Substitutions in a minibinder for anthranilate synthase component II

The target is anthranilate synthase component II from Bacteroidota, or possibly one domain of it.

Target sequence: MQVLIIDNNDSFTYNIVNILRNIENVNFDVLLTNKISIDTLQSYDKIIISPGPGKPCDFPLLNDVITCCIKTKKPLLGVCLGHQTICEYFGGELVQLKSVIHGQKHLVQINNNSYIYKSLPANIEVGLYHSWTINPKTLPNCLEITGITSDKRLMSIKHKEYDIYGLQFHPESFMTKYGNKILENFIKI

Starting minibinder: PSLRERVLEAFLELSAKYKNELMRRLVAQEYRYFVMVMPEDVSDEEIRRVVRENIAQIEEYVREVQ

The two are predicted to dock like this:
Amino acid sequence: MQVLIIDNNDSFTYNIVNILRNIENVNFDVLLTNKISIDTLQSYDKIIISPGPGKPCDFPLLNDVITCCIKTKKPLLGVCLGHQTICEYFGGELVQLKSVIHGQKHLVQINNNSYIYKSLPANIEVGLYHSWTINPKTLPNCLEITGITSDKRLMSIKHKEYDIYGLQFHPESFMTKYGNKILENFIKI
Amino acid sequence: PSLRERVLEAFLELSAKYKNELMRRLVAQEYRYFVMVMPEDVSDEEIRRVVRENIAQIEEYVREVQ
Repeated sequence: MQVLIIDNNDSFTYNIVNILRNIENVNFDVLLTNKISIDTLQSYDKIIISPGPGKPCDFPLLNDVITCCIKTKKPLLGVCLGHQTICEYFGGELVQLKSVIHGQKHLVQINNNSYIYKSLPANIEVGLYHSWTINPKTLPNCLEITGITSDKRLMSIKHKEYDIYGLQFHPESFMTKYGNKILENFIKI
Repeated sequence: PSLRERVLEAFLELSAKYKNELMRRLVAQEYRYFVMVMPEDVSDEEIRRVVRENIAQIEEYVREVQ
């Protein structure tokens, strides 16, 4: 199994690597976004887009990555910035939160029939570190909600047709109890 | 002072009393997350509020795992 982690200049991309290192029969590379060509993606079975600073418009190559994953049917996971990029690619709109979220645990109700959440309880604790979110009124019809807070903030999505997943929360955070299992489930698609 | 310096000051001040090695390692990690996600125009008051809340979460976690 060959996995590419696209590093958006995120200091904690290697927290994701540390989780993957414990999964048997998985090899992975970490490449900075500015070092990637579409030809590079052909060598990998699955793609993970890391968290990172800024907004999706700061990383235009990521749209080409998503297009490639659709065409080749490669599973794709986007975390935080990566989630926002996927949502925007399909027509969702980002809005800025009124106050910073803050590095605290939040409960997320998940659809545990979704493959990445299999064998998990219906409510999980997650770590949040973001000041932007997807306006739920703009969520494209091709995306389904797979995780949501009690006050209706969107926390994860899946494309209805492709194995394309987005997580607004950080599975690699110490506050995300089941983060290892979520990443393992994605890798085993 | 820059956002990075303002966030660092908050973490150093509010975590100064903790000597536990895991606690200090997690504080350093969380500082880097905060610098990455905070908007440039955030107030010092809001920085201190969220840093204090985060340190409380780290402390709870350290107690659970040790």

All structures and binding effects described here come from computational prediction, not from experiment.

Does E30A/I58P cost us anything in binding, with the starting minibinder as the reference? Yes, a large loss is predicted. In the reference, binder E30 on helix 2 hydrogen-bonds to target Y129 and rests against Y129 and F174, while binder I58 on helix 3 also meets F174. The variant cannot be placed on the target with confidence. Alanine removes the carboxylate and proline probably disrupts the helix, so either could be responsible.

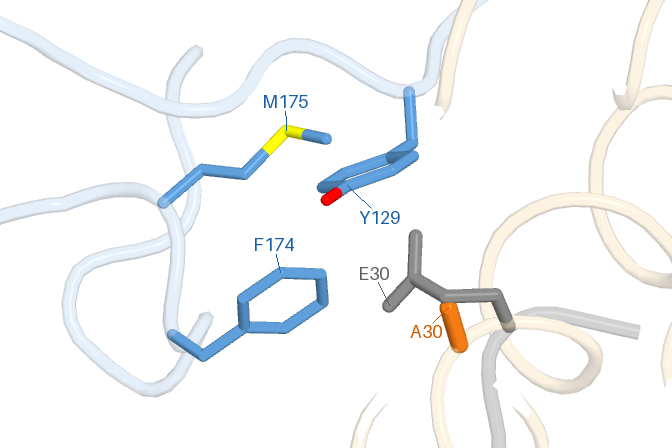
E30A near target Y129, F174 and M175, with the old side chain gray, the new one orange and target residues blue. Throughout, dashed lines are the polar contacts of just the one model drawn; the text counts only contacts that most of the models share.

Might the Y33F/E60D variant be expected to bind more poorly? Yes, poorer binding is expected. On helix 2, binder F33 still lies against target F12 and Y129, but lacks the hydroxyl that bonded to target E172. On helix 3, the shorter D60 gives up the salt bridge to target K105. Two polar links vanish together, and their costs cannot be separated here.

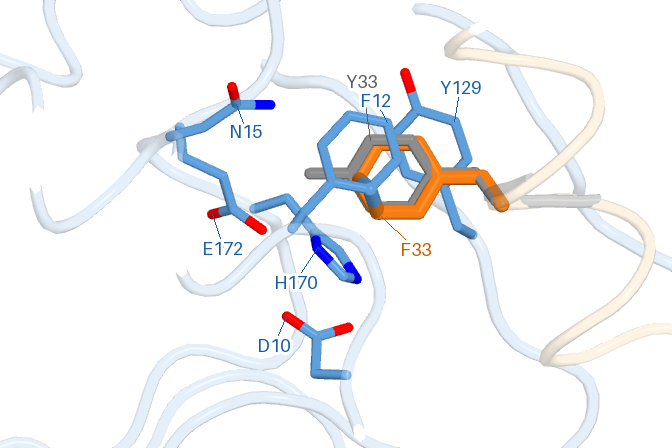
Y33F among target D10, F12, N15, Y129, H170 and E172.

Tell me whether E30Q affects how the binder binds the target. It seems to: predicted binding weakens. Binder Q30 keeps the hydrogen bond to target Y129 and the packing with Y129 and F174. Elsewhere, binder F34 gains contact with Y129 and binder E60 loses its salt bridge. The local contacts do not explain the decline, though a neutral amide may be a poorer partner for tyrosine than a carboxylate.

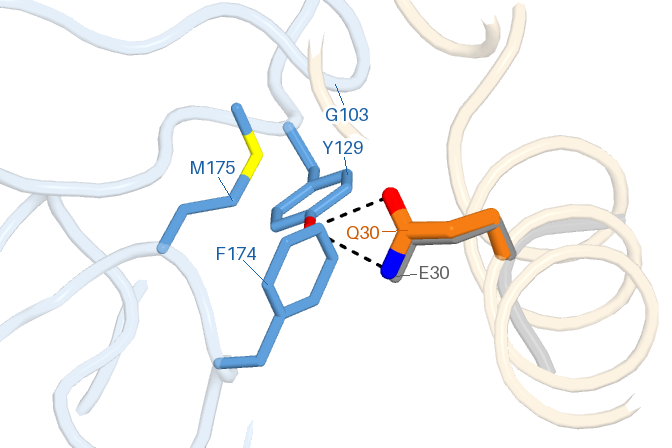
E30Q with target G103, Y129, F174 and M175.

Is E46R a neutral change as far as binding goes? No, it is predicted to be detrimental. Binder E46, on helix 3, hydrogen-bonds to the backbone of target V100, whereas arginine only grazes target S99 and V100. Binder Q57 also trades contact with target M175 for a bond to the K105 backbone. A long, positive side chain apparently suits this loop less well than an acid.

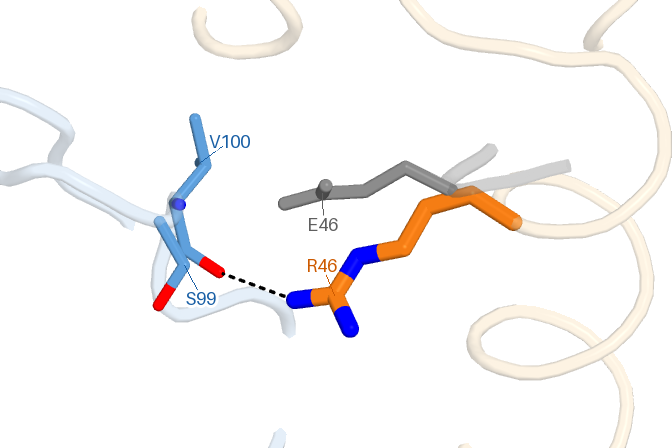
E46R beside target S99 and V100.

Does R32K/E53F cost us anything in binding? No; predicted binding holds, and the reference stays. Binder K32, on helix 2, loses arginine's hydrogen bond to target S11. Binder F53, on helix 3, still leans on target Q104 but cannot hydrogen-bond to it. The binder's E60 salt bridge also goes, while its Q57 gains bonds to the backbone of target G103 and K105. The lost links may be minor, or the gains may offset them.

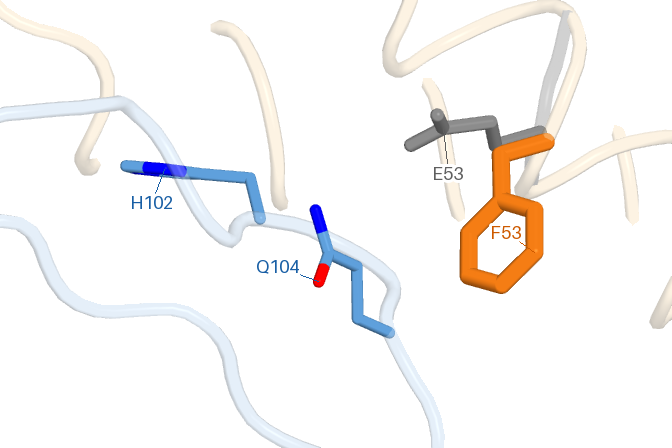
E53F beside target H102 and Q104.

Might R32M/Y33V be expected to bind more poorly? Yes, the prediction is weaker binding. Binder M32 hardly reaches target S11, and binder V33 touches target F12 and Y129 but has no way to bond to E172. Since the previous design tolerated losing the S11 bond, suspicion falls on replacing the tyrosine with something small and nonpolar, although this pair does not isolate it.

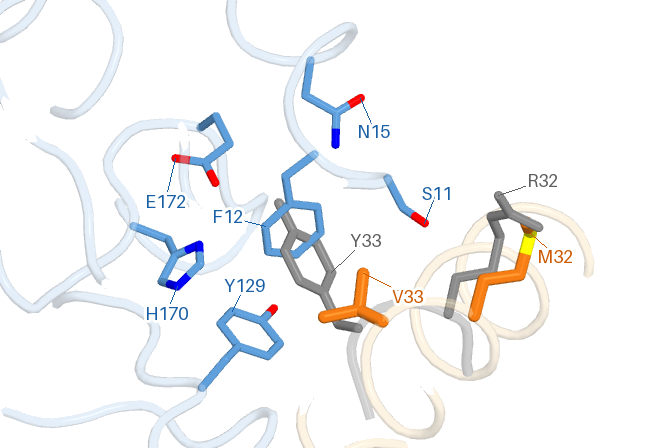
Y33V and R32M with target S11, F12, N15, Y129, H170 and E172.

Tell me whether Q57I/E60P affects binding. It seems to: modelled binding weakens sharply. On helix 3, binder I57 keeps glutamine's contact with target M175 but meets Q104 in place of K105. Binder P60 makes no lasting contact, so the salt bridge is gone. Proline lacks the backbone NH that a helix needs, making distortion of helix 3 a plausible cause, though isoleucine may contribute.

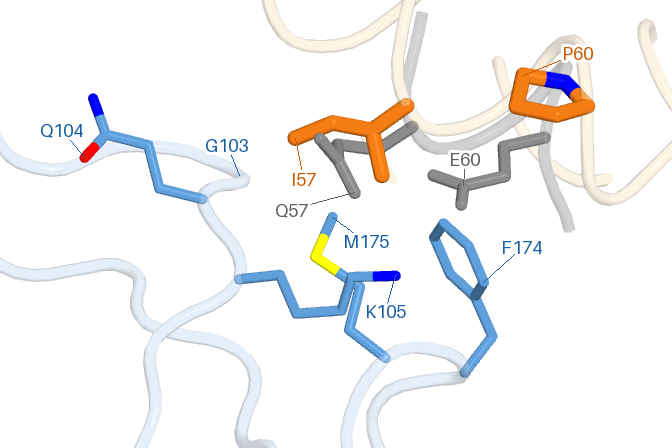
Q57I and E60P with target G103, Q104, K105, F174 and M175.

Is E53D/E60P neutral for binding? No, it is predicted to be highly detrimental. Binder D53 falls away from target Q104, and binder P60 again offers target K105 no partner. The R32K/E53F design lost both the Q104 hydrogen bond and the salt bridge without harm, so backbone strain from proline seems likelier than those missing links to explain this result.

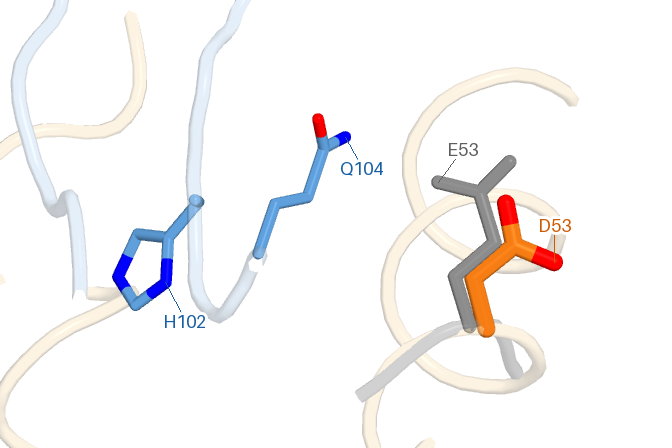
E53D near target H102 and Q104.

Does F34Y/R49S cost us anything in binding? Yes, the model predicts a loss. Binder Y34, on helix 2, retains phenylalanine's packing against target H102 and G103 and adds a hydrogen bond to the G103 backbone. On helix 3, binder S49 loses arginine's faint contact with target S99 and V100. The binder's E46 also lets go of V100, and its Q57 of M175. Whichever substitution is responsible, an added hydrogen bond does not guarantee a gain.

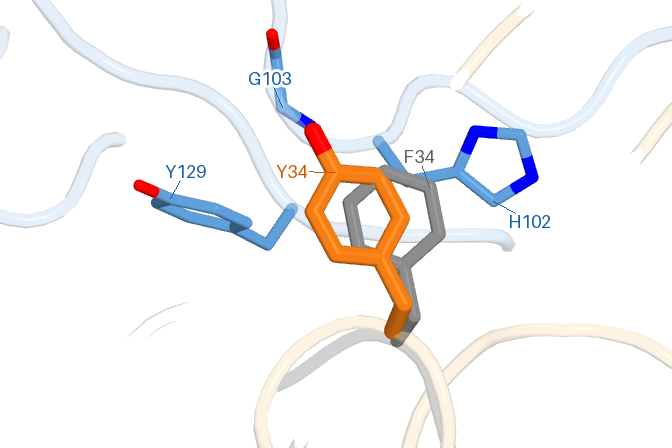
F34Y with target H102, G103 and Y129.

Might E53D on its own be expected to bind more poorly? No; predicted binding is similar, and the reference is kept. Shortening the binder's side chain removes both its hydrogen bond and its packing with target Q104, so these appear dispensable. That points to proline as the main problem in E53D/E60P.

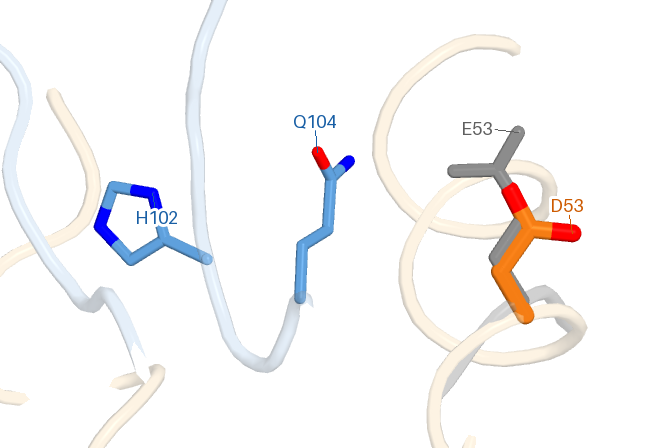
The lone E53D substitution beside target H102 and Q104.

Tell me whether L26S affects binding. It seems to: predicted binding falls steeply. Binder L26, on helix 2, only brushes target F174, yet the serine variant has no reliable bound arrangement. So light a contact hardly explains this. Leucine may support the binder's own fold or the hydrophobic surroundings of F174, jobs for which a small polar residue is ill suited.

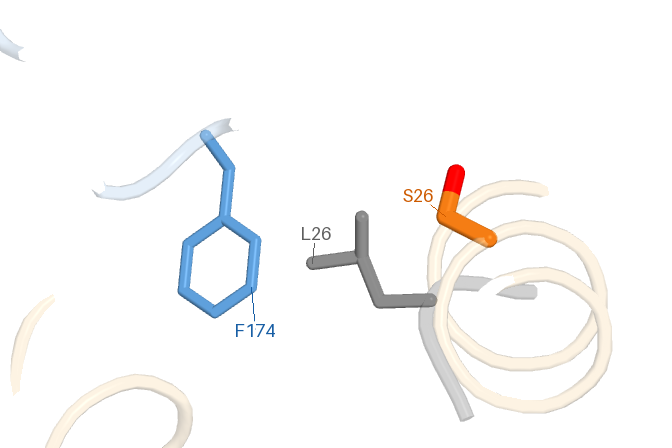
L26S near target F174, with the variant overlaid on the reference pose.

Is R32G neutral as far as binding goes? Yes, it is computed to be about neutral, and it is not carried forward. The binder loses its hydrogen bond to target S11, as well as the one from its E46 to target V100. Neither appears essential. Since even glycine is tolerated here, Y33V becomes the more probable cause of the decline in R32M/Y33V.

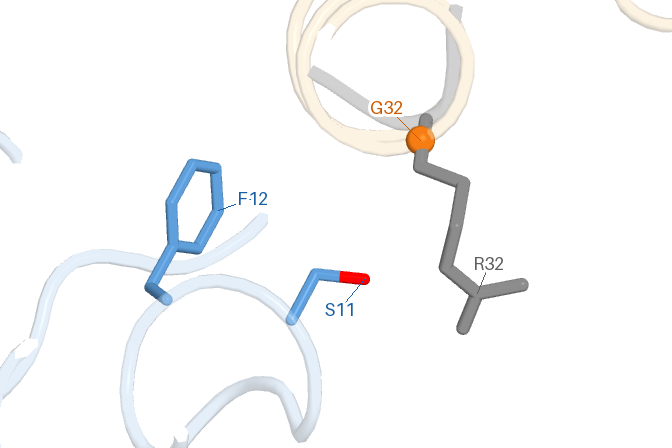
R32G beside target S11 and F12.

Does E30D cost us anything in binding? Yes, a great deal, according to the prediction. Binder D30 keeps the charge, the hydrogen bond and the packing with target Y129, but no longer reaches target F174; the binder's E60 salt bridge disappears too. Together with E30Q, this suggests that the position needs both glutamate's length and its charge. Aspartate's weaker preference for helices may add to the cost.

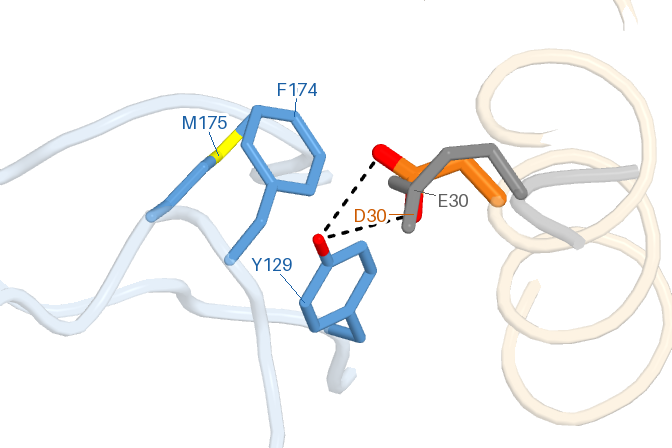
E30D with target Y129, F174 and M175.

Might I58M be expected to bind more poorly? No; binding should be similar in the model, and the reference is unchanged. Binder M58 sits against target F174 as isoleucine does, and binder Q57 adds a bond to the backbone of target K105. The aromatic ring seems to accept more than one shape of nonpolar partner here.

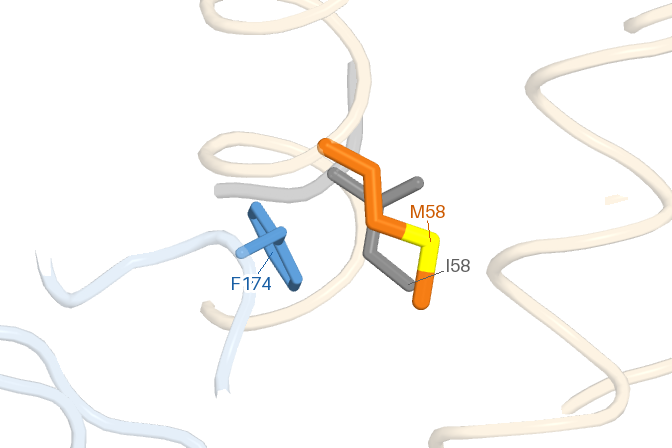
I58M next to target F174.

Tell me whether Y33M/I58L affects binding. It seems to: computed binding weakens. Binder L58 preserves the contact with target F174. Binder M33 touches target F12, Y129 and now H170, but forfeits the hydrogen bond to E172, and the binder's contacts with target M175 and K105 are reduced. Every replacement of Y33 so far loses the E172 bond and fares worse, which suggests the hydroxyl matters, though each comes with a second substitution.

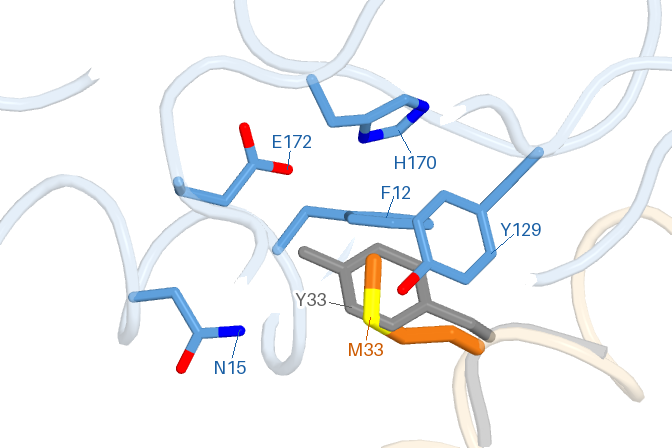
Y33M among target F12, N15, Y129, H170 and E172.

Is Q29F/E30Q neutral for binding? No, it is predicted to be detrimental. Binder Q29, on helix 2, scarcely meets target N15, whereas F29 presses against both N15 and F174. Meanwhile binder I58 loses F174, perhaps displaced by the new ring. Binder Q30 keeps glutamate's contacts, but E30Q alone is already unfavorable, and phenylalanine does not rescue it.

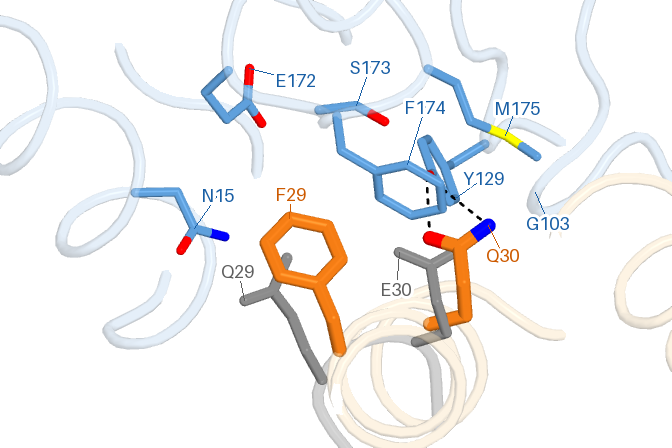
Q29F and E30Q with target N15, G103, Y129, E172, S173, F174 and M175.

Does V37T/V50I cost us anything in binding? No, it gains predicted binding and becomes the reference. On helix 2, binder V37 simply rests on target Y129. Threonine is similar in shape but has a hydroxyl, and its side chain hydrogen-bonds to target H102 and the Y129 backbone, while its own backbone bonds to H102 and S131. On helix 3, the larger I50 turns a glancing contact into packing against target V100, I101, H102 and Q104. Binder Q29 gains a bond to target N15, and binder E46 loses its bond to V100. Satisfying polar groups and filling space could both help, and neither substitution is tested alone.

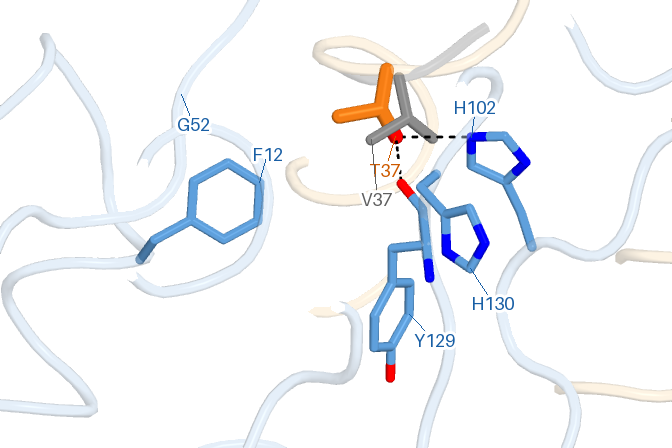
V37T with target F12, G52, H102, Y129 and H130.

Might adding Q57L be expected to make the binder bind more poorly? No; it is predicted to bind better and becomes the reference. Binder Q57 lies against target K105, and leucine keeps that contact while also reaching F174. Binder R32 slips off target S11. A nonpolar, helix-favoring residue plausibly suits the aromatic ring and the hydrocarbon stretch of lysine. The earlier isoleucine at this position misses F174 and comes paired with proline, so it is no fair test of hydrophobicity.

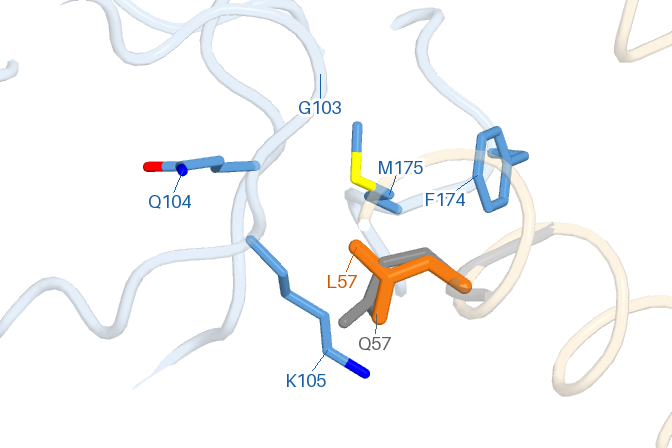
Q57L with target G103, Q104, K105, F174 and M175.

The best design overall carries V37T/V50I/Q57L. It is predicted to bind far better than the starting minibinder, with a confidently modelled interface.

Final sequence: PSLRERVLEAFLELSAKYKNELMRRLVAQEYRYFVMTMPEDVSDEEIRRIVRENIALIEEYVREVQ

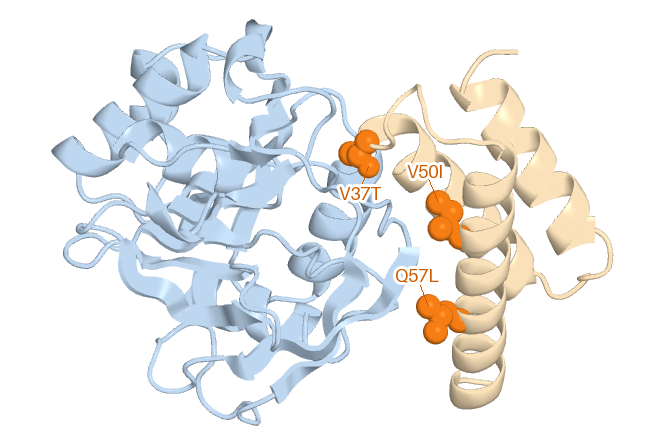
The final complex, with the target pale blue, the binder pale orange and the substituted side chains as orange spheres.

For this target, the predictions favor surrounding its F174 with binder L26, E30, L57, I58 and Y61, with methionine also acceptable at 58. Binder position 30 does best as glutamate, which bonds to target Y129 while reaching F174. Position 33 appears to want tyrosine, whose ring meets target F12 and Y129 and whose hydroxyl reaches E172. Along the target's stretch from V100 to G103, the favored combination is a small polar threonine at binder position 37, bonding to H102 and nearby groups, with isoleucine at 50 and phenylalanine retained at 34.

Binder positions 32 and 53 look tolerant, and the salt bridge from 60 seems expendable. The predictions argue against proline within helix 3, serine at 26, arginine at 46, shortening or neutralizing E30, and stripping Y33 of its hydroxyl.